Scientist: An aspartate on a helix sits amid the site this nanobody faces on a DUF2087 domain-containing protein from a Bacillota bacterium.

The target is: MEKKEKVLQTFMPGGQVKAWPAKLSKQLVILDELARDFELGISYEEKEVNDIIANRYEDYCLVRRMFVDLGFMRRENGVYQLLPEQNWPTYVGEE

The starting binder is: EVQLVESGGGVVQPGGSLRLSCVASRISLSNNFVAWYRQTPGNQRDWLATILSDGGTDYADSVKGRFTVSRDNAKNTVYLQMNSLRPEDTALYYCRDINTRYWGQGTLVTVSS

Here is the predicted structure of the unmutated complex.
Amino acid sequence: MEKKEKVLQTFMPGGQVKAWPAKLSKQLVILDELARDFELGISYEEKEVNDIIANRYEDYCLVRRMFVDLGFMRRENGVYQLLPEQNWPTYVGEE
Amino acid sequence: EVQLVESGGGVVQPGGSLRLSCVASRISLSNNFVAWYRQTPGNQRDWLATILSDGGTDYADSVKGRFTVSRDNAKNTVYLQMNSLRPEDTALYYCRDINTRYWGQGTLVTVSS
Repeated sequence: MEKKEKVLQTFMPGGQVKAWPAKLSKQLVILDELARDFELGISYEEKEVNDIIANRYEDYCLVRRMFVDLGFMRRENGVYQLLPEQNWPTYVGEE
Repeated sequence: EVQLVESGGGVVQPGGSLRLSCVASRISLSNNFVAWYRQTPGNQRDWLATILSDGGTDYADSVKGRFTVSRDNAKNTVYLQMNSLRPEDTALYYCRDINTRYWGQGTLVTVSS
């Protein structure tokens, strides 16, 4: 809780990503927060995914790719869907 | 308490038009990212249209040219103008303010002859 909040205060002040962290564990905190702009049970076209991410961070291509690669979303036939939170990577995660 | 309320739904014949409204209380929709979605029973919600913080708009291919999203800051309202309606447009229509992550309750549109 405190660790996540500090990362968000540093890298996402006011809900806007101001800097992309170098360390993966901090990147996962940011990605986790960005993923919360999306909802389960909605089919998203790529341009909407881009727009939602761009509302918070200009490098929407990076984030969109990481969402799929790291298991926040799946993509099928140009349609994106948020995955259940239990599937998401943990930022304290792997031993 | 923040609320978004959709209205303007109803029954219309194919080829007809409706204008939906999304009115906010306790938050300003000015400069907010607001999007419209729709849902049919047993299916996921589909994105339709977005009005961006700078006033730009984007549309799903299925509604482009028929639907127009706009904003009236004085009324704290986002509109979805739906023209050339088809039976497949029958759905529950929702607005969402992406900045605050709040949803409206939905307004039903039925397109039927």

Numbering each chain sequentially, rather than by an antibody scheme, that aspartate is target Asp51. How does the binder meet this surface?

Colleague: Its three CDR loops gather around the helix bearing target Asp51, Ile52 and Asn55, while its framework meets target Ile42, Lys47 and Glu48. These structures, and every gain, loss or tie in binding, are computed rather than measured.

Scientist: Does changing the binder's isoleucine 98 to threonine enhance binding? This CDR3 residue rests against target Asp37 and Ile52.

Colleague: No, it reduces predicted binding, and no reliable pose emerges. Threonine probably offers too little nonpolar surface. The starting design remains the incumbent, our best so far.

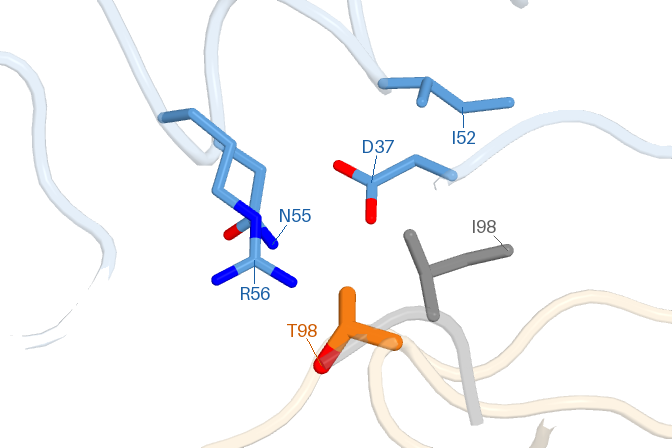
Isoleucine 98 to threonine, overlaid on the earlier pose, with the old side chain gray, the new orange, and target Asp37, Ile52, Asn55 and Arg56 blue. Throughout, dashed lines are the polar contacts of just the one model drawn; the text counts only contacts that most of the models share.

Scientist: In CDR1, Phe33 lies against target Asp51, Ile52 and Asn55. Would the phenylalanine 33 to glycine variant bind better or worse?

Colleague: Worse, by prediction, with no dependable placement. Glycine removes the ring and loosens the backbone, and either could hurt.

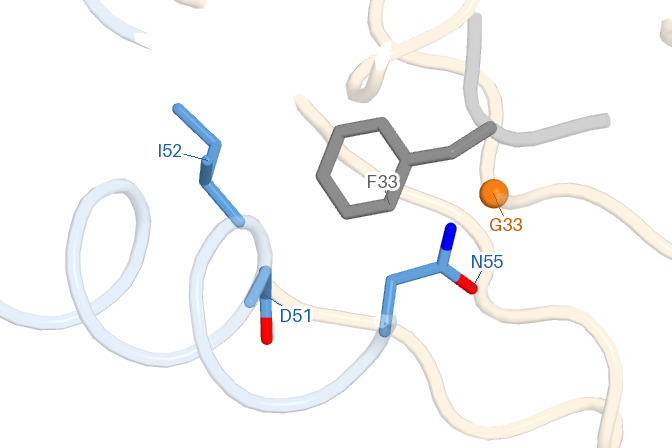
Phenylalanine 33 to glycine, beside target Asp51, Ile52 and Asn55.

Scientist: Characterise serine 53 to proline, at a CDR2 position with no lasting target contact.

Colleague: Favourable: predicted binding improves, making this the incumbent. Proline has no lasting contact either, but binder Thr50 gains a hydrogen bond to target Asp51. Binder Leu52 eases off that aspartate, and binder Gln44 loses contacts with target Gly41 and Ser43. Proline may help indirectly by stiffening the loop.

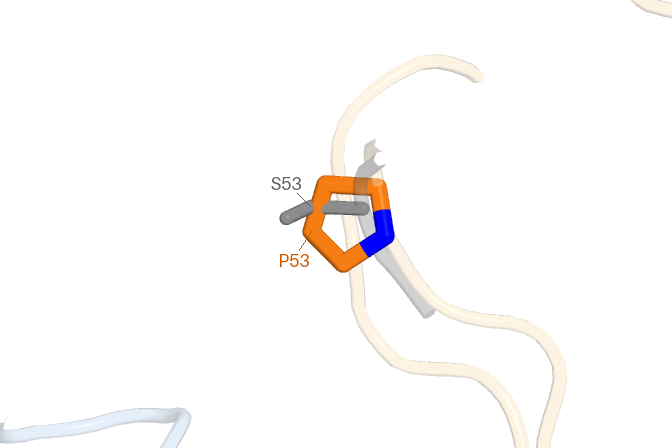
Serine 53 to proline, with the old binder overlaid on the new pose.

Scientist: Neighbouring Leu52 only grazes target Asp51. Does leucine 52 to lysine enhance binding?

Colleague: No, predicted binding is about the same, so leucine stays. Lysine forms a salt bridge with target Asp51, while the pose shifts and binder Phe33, Tyr37 and Gln44 change contacts. The cost of stripping water from the charges may cancel their attraction.

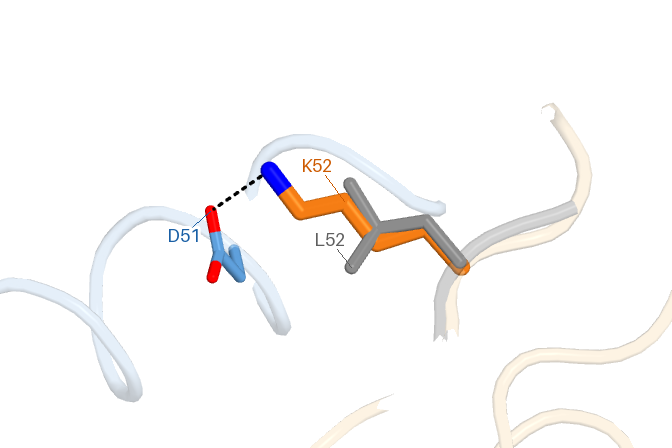
Leucine 52 to lysine near target Asp51, with the old binder overlaid on the new pose.

Scientist: Would leucine 52 to asparagine together with asparagine 99 to glutamine do better or worse? The leucine brushes target Asp51, and Asn99 in CDR3 hydrogen-bonds to target Asn55.

Colleague: Far worse in the prediction, without a credible pose. Lengthening residue 99 might spoil its hydrogen bond, but neither substitution can be blamed alone.

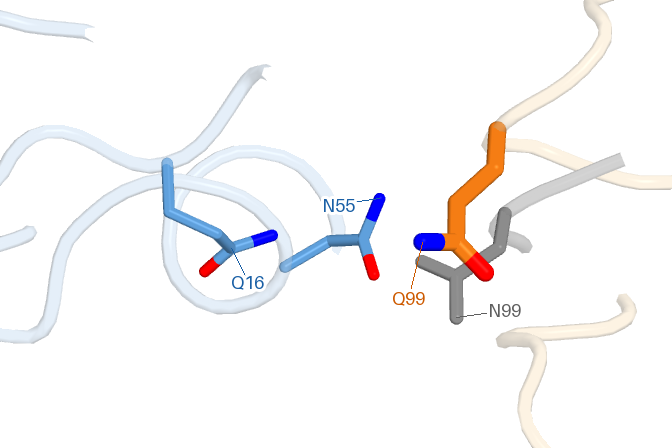
Asparagine 99 to glutamine, beside target Gln16 and Asn55.

Scientist: Asp58 in CDR2 presses against target Asp51, like charge against like. What is the effect of aspartate 58 to glutamine?

Colleague: Very unfavourable: predicted binding suffers badly, and the pose is uncertain. Removing a repulsion would ordinarily help, so the contacts don't explain this.

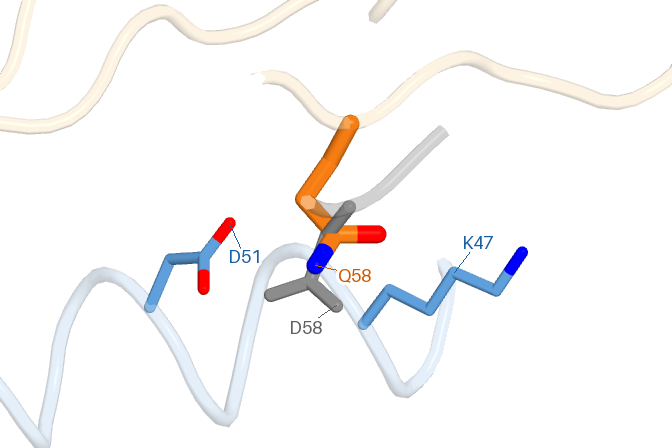
Aspartate 58 to glutamine, beside target Lys47 and Asp51.

Scientist: The incumbent's Ile98 now leans on target Asn55. Does isoleucine 98 to leucine enhance binding?

Colleague: Yes, it enhances predicted binding and is carried forward. Leucine touches target Asp51, Ile52 and Asn55, and its backbone hydrogen-bonds to that asparagine. Binder Arg101 also settles against target Arg36. Branching farther from the backbone probably fits the helix better.

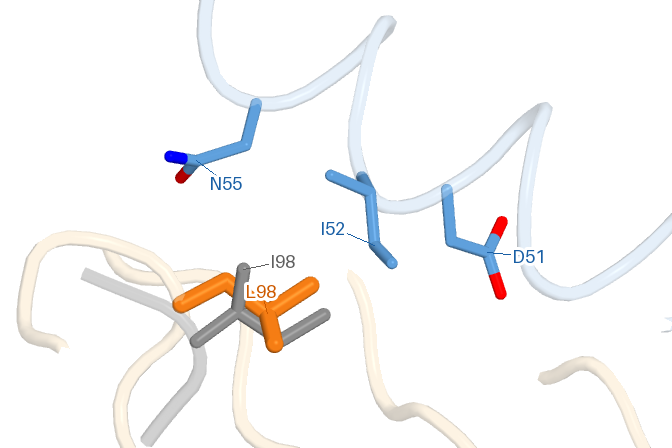
Isoleucine 98 to leucine, beside target Asp51, Ile52 and Asn55.

Scientist: Thr50 in CDR2 both touches and hydrogen-bonds to target Asp51. Would threonine 50 to isoleucine be better or worse?

Colleague: Far worse, as modelled, with no trustworthy pose. Isoleucine lacks the hydroxyl, probably leaving the target's carboxylate covered but without a partner.

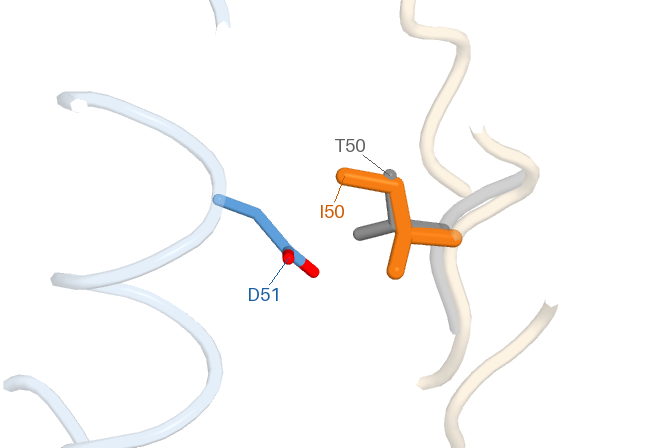
Threonine 50 to isoleucine near target Asp51, overlaid on the earlier pose.

Scientist: Characterise aspartate 58 to arginine, which reverses the charge lying against target Asp51.

Colleague: Strongly unfavourable: computed binding drops, and the binder can't be placed reliably. Arginine may fit poorly despite its complementary charge.

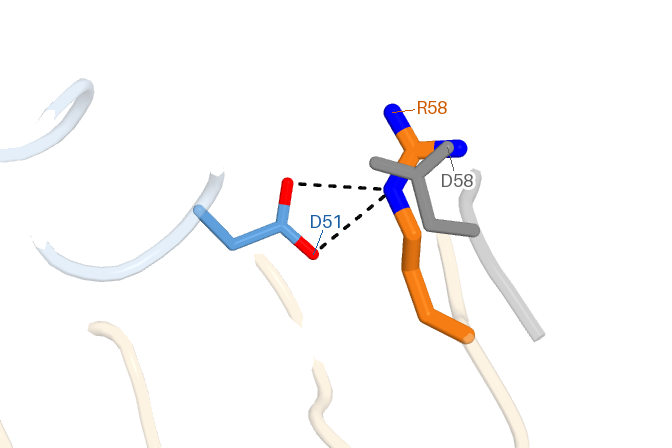
Aspartate 58 to arginine, beside target Asp51.

Scientist: Binder Phe33 now covers target Ala54 and Asn55. Does phenylalanine 33 to asparagine enhance binding?

Colleague: No, it greatly reduces predicted binding, leaving no convincing pose. A small amide presumably can't replace the ring's broad face.

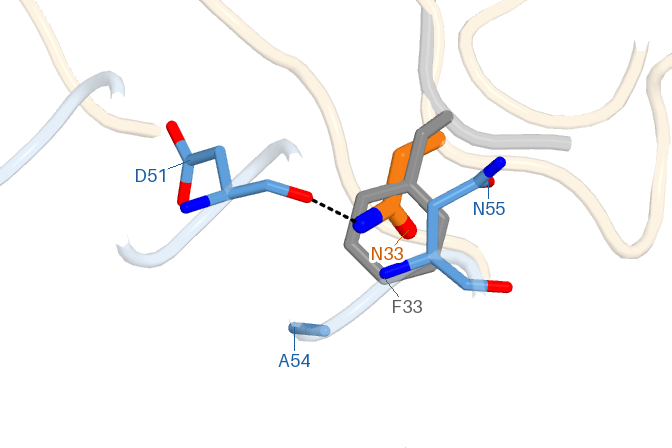
Phenylalanine 33 to asparagine, beside target Asp51, Ala54 and Asn55.

Scientist: Against those same target residues, would phenylalanine 33 to methionine do better or worse?

Colleague: Worse than the incumbent, by prediction. Methionine reaches target Asp51, Ile52 and Asn55, but binder Thr50 and Leu98 lose hold of that aspartate, although binder Gln44 and Leu52 gain contacts. A flexible chain may support the interface less well than a ring.

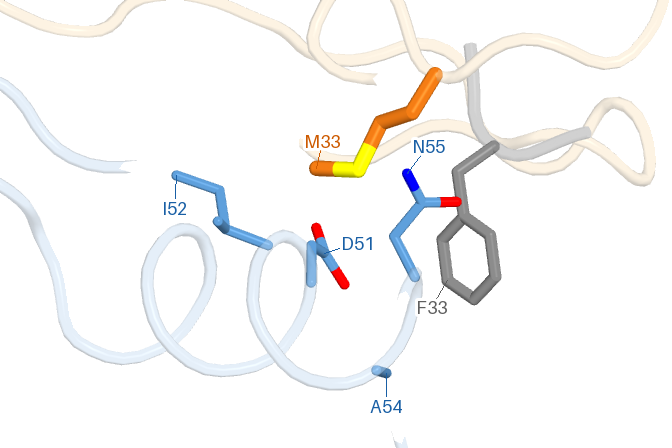
Phenylalanine 33 to methionine, beside target Asp51, Ile52, Ala54 and Asn55.

Scientist: What is the effect of aspartate 58 to histidine, again at the contact with target Asp51?

Colleague: Neutral: expected binding is essentially unaltered, so the incumbent stands. Histidine rests on target Asp51 and hydrogen-bonds to it, apparently an adequate replacement without a net gain.

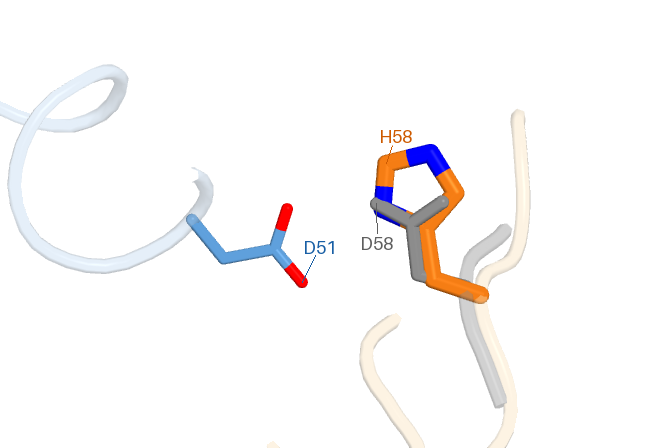
Aspartate 58 to histidine, beside target Asp51.

Scientist: Does threonine 50 to asparagine enhance binding? It replaces the hydroxyl bonded to target Asp51 with an amide.

Colleague: No, it reduces predicted binding. Asparagine keeps a hydrogen bond to that aspartate but loses the packing, and contacts shift at binder Phe33, Tyr37 and Gln44. The bond alone seems insufficient without threonine's fit.

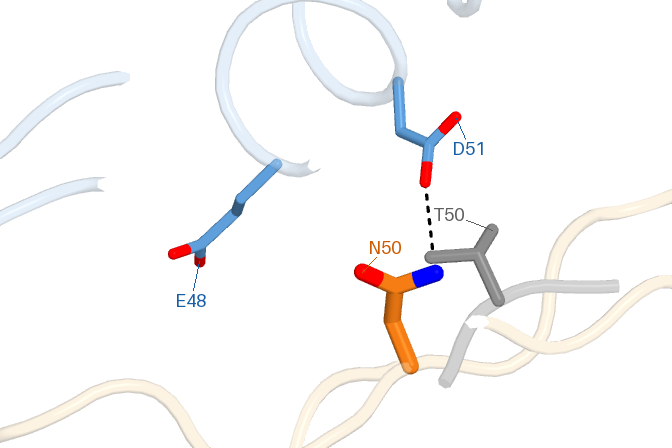
Threonine 50 to asparagine, beside target Glu48 and Asp51.

Scientist: Would phenylalanine 33 to glutamine, replacing the ring on target Ala54 and Asn55, be better or worse?

Colleague: Worse, as computed. Glutamine touches target Asp51 and Asn55 and hydrogen-bonds to the aspartate's backbone, but binder Thr50 loses its own bond. The new polar contact probably can't repay losing both that bond and the ring.

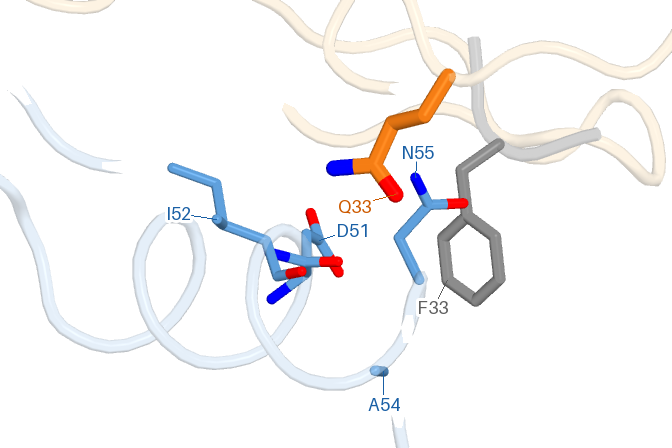
Phenylalanine 33 to glutamine, beside target Asp51, Ile52, Ala54 and Asn55.

Scientist: Characterise aspartate 58 to leucine, which makes the side chain touching target Asp51 nonpolar.

Colleague: Very unfavourable: predicted binding suffers, and no pose is dependable. Leucine may shield the target's charge from water while offering no hydrogen bond.

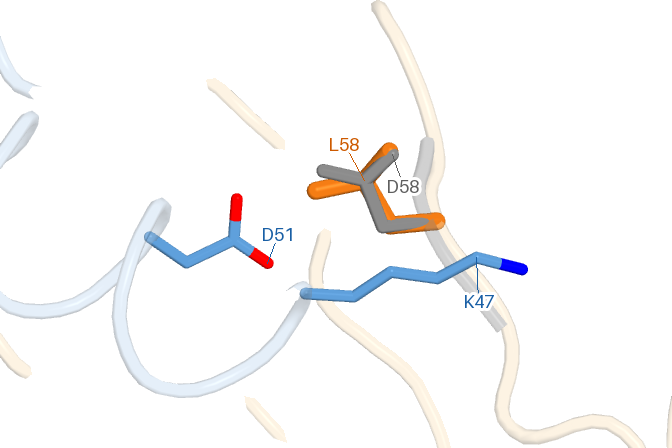
Aspartate 58 to leucine near target Lys47 and Asp51, overlaid on the earlier pose.

Scientist: Binder Leu98 spans target Asp51, Ile52 and Asn55. Does leucine 98 to asparagine enhance binding?

Colleague: No, it sharply reduces predicted binding, and the placement is uncertain. The two residues branch alike, which suggests, as threonine does here, that nonpolar character matters.

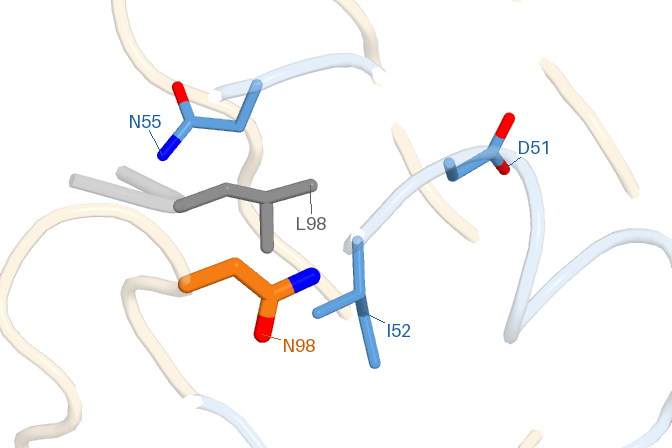
Leucine 98 to asparagine, beside target Asp51, Ile52 and Asn55.

Scientist: Would asparagine 32 to arginine plus leucine 52 to lysine do better or worse? Asn32 in CDR1 has no consistent target contact, and the leucine skims target Asp51.

Colleague: Better, by prediction, and both enter the incumbent. Arginine makes no consistent contact, lysine only skims target Asp51, and binder Arg101 loses its packing against target Arg36, so the contacts don't explain the gain. Added positive charge might suit this acid-rich site. Lysine alone is neutral in an earlier background and arginine is untested alone, so the credit goes to the pair.

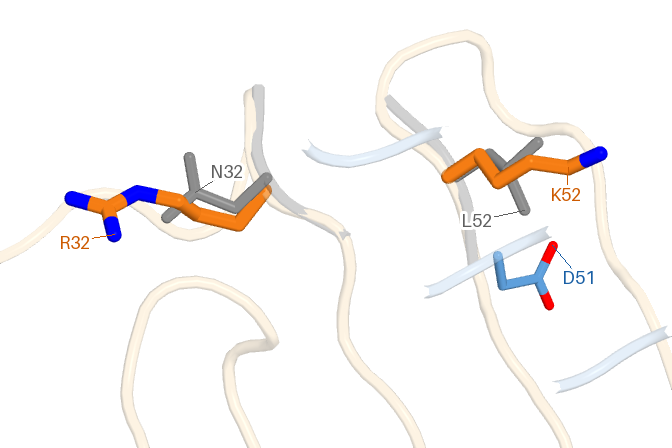
Leucine 52 to lysine and asparagine 32 to arginine, with target Asp51.

Scientist: Characterise phenylalanine 33 to proline with arginine 101 to leucine. The ring covers target Ala54 and Asn55, while the CDR3 arginine forms a salt bridge with target Asp37 and hydrogen-bonds to the backbone of target Arg36.

Colleague: Strongly unfavourable: predicted binding falls, with no reliable pose. Losing the ring or the arginine's polar contacts could each be responsible.

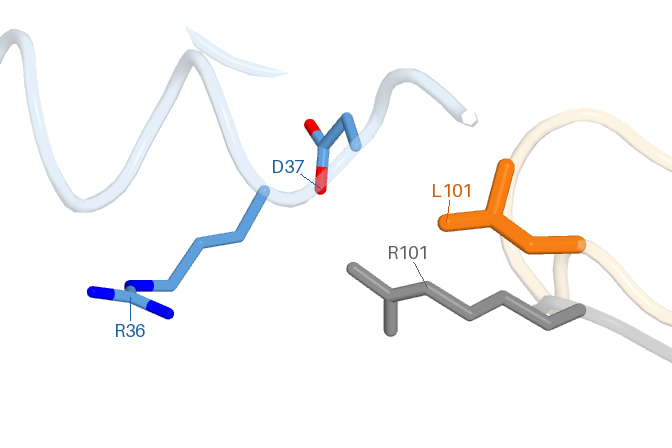
Arginine 101 to leucine, beside target Arg36 and Asp37.

Scientist: Which design comes out best overall?

Colleague: The one combining serine 53 to proline, isoleucine 98 to leucine, asparagine 32 to arginine and leucine 52 to lysine. It is predicted to bind far better than the start, with moderate confidence in its interface.

Its sequence is: EVQLVESGGGVVQPGGSLRLSCVASRISLSNRFVAWYRQTPGNQRDWLATIKPDGGTDYADSVKGRFTVSRDNAKNTVYLQMNSLRPEDTALYYCRDLNTRYWGQGTLVTVSS

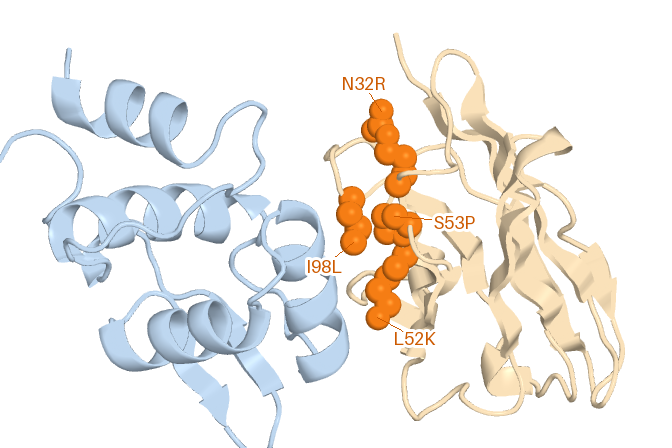
The final complex, with the target pale blue, the binder pale orange and the substituted side chains as orange spheres.

Scientist: What does this target want from a binder?

Colleague: The predictions favor nonpolar side chains against the helix, with binder Phe33 on target Ala54 and Asn55, and binder Leu98 on target Asp51 and Asn55. They also favor a compact hydrogen-bond donor, binder Thr50, for target Asp51, with aspartate or histidine at binder position 58. Binder Pro53 and the Arg32 and Lys52 pair seem to help with little direct contact.

Around that centre, binder Asn99 bonds to target Asn55, and binder Arg101 pairs with target Asp37, though neither is tested alone. In the unvaried framework, Tyr37 bonds to target Glu48, Gln44 meets target Ile42 and Ser43, Trp47 covers target Glu45, Lys47 and Glu48, and Asp61 pairs with target Lys47.

In the binder, the predictions argue against removing the ring at 33, polar residues at 98, isoleucine or asparagine at 50, and glutamine, arginine or leucine at 58. A new salt bridge or hydrogen bond to target Asp51 is not, by itself, enough to improve predicted binding.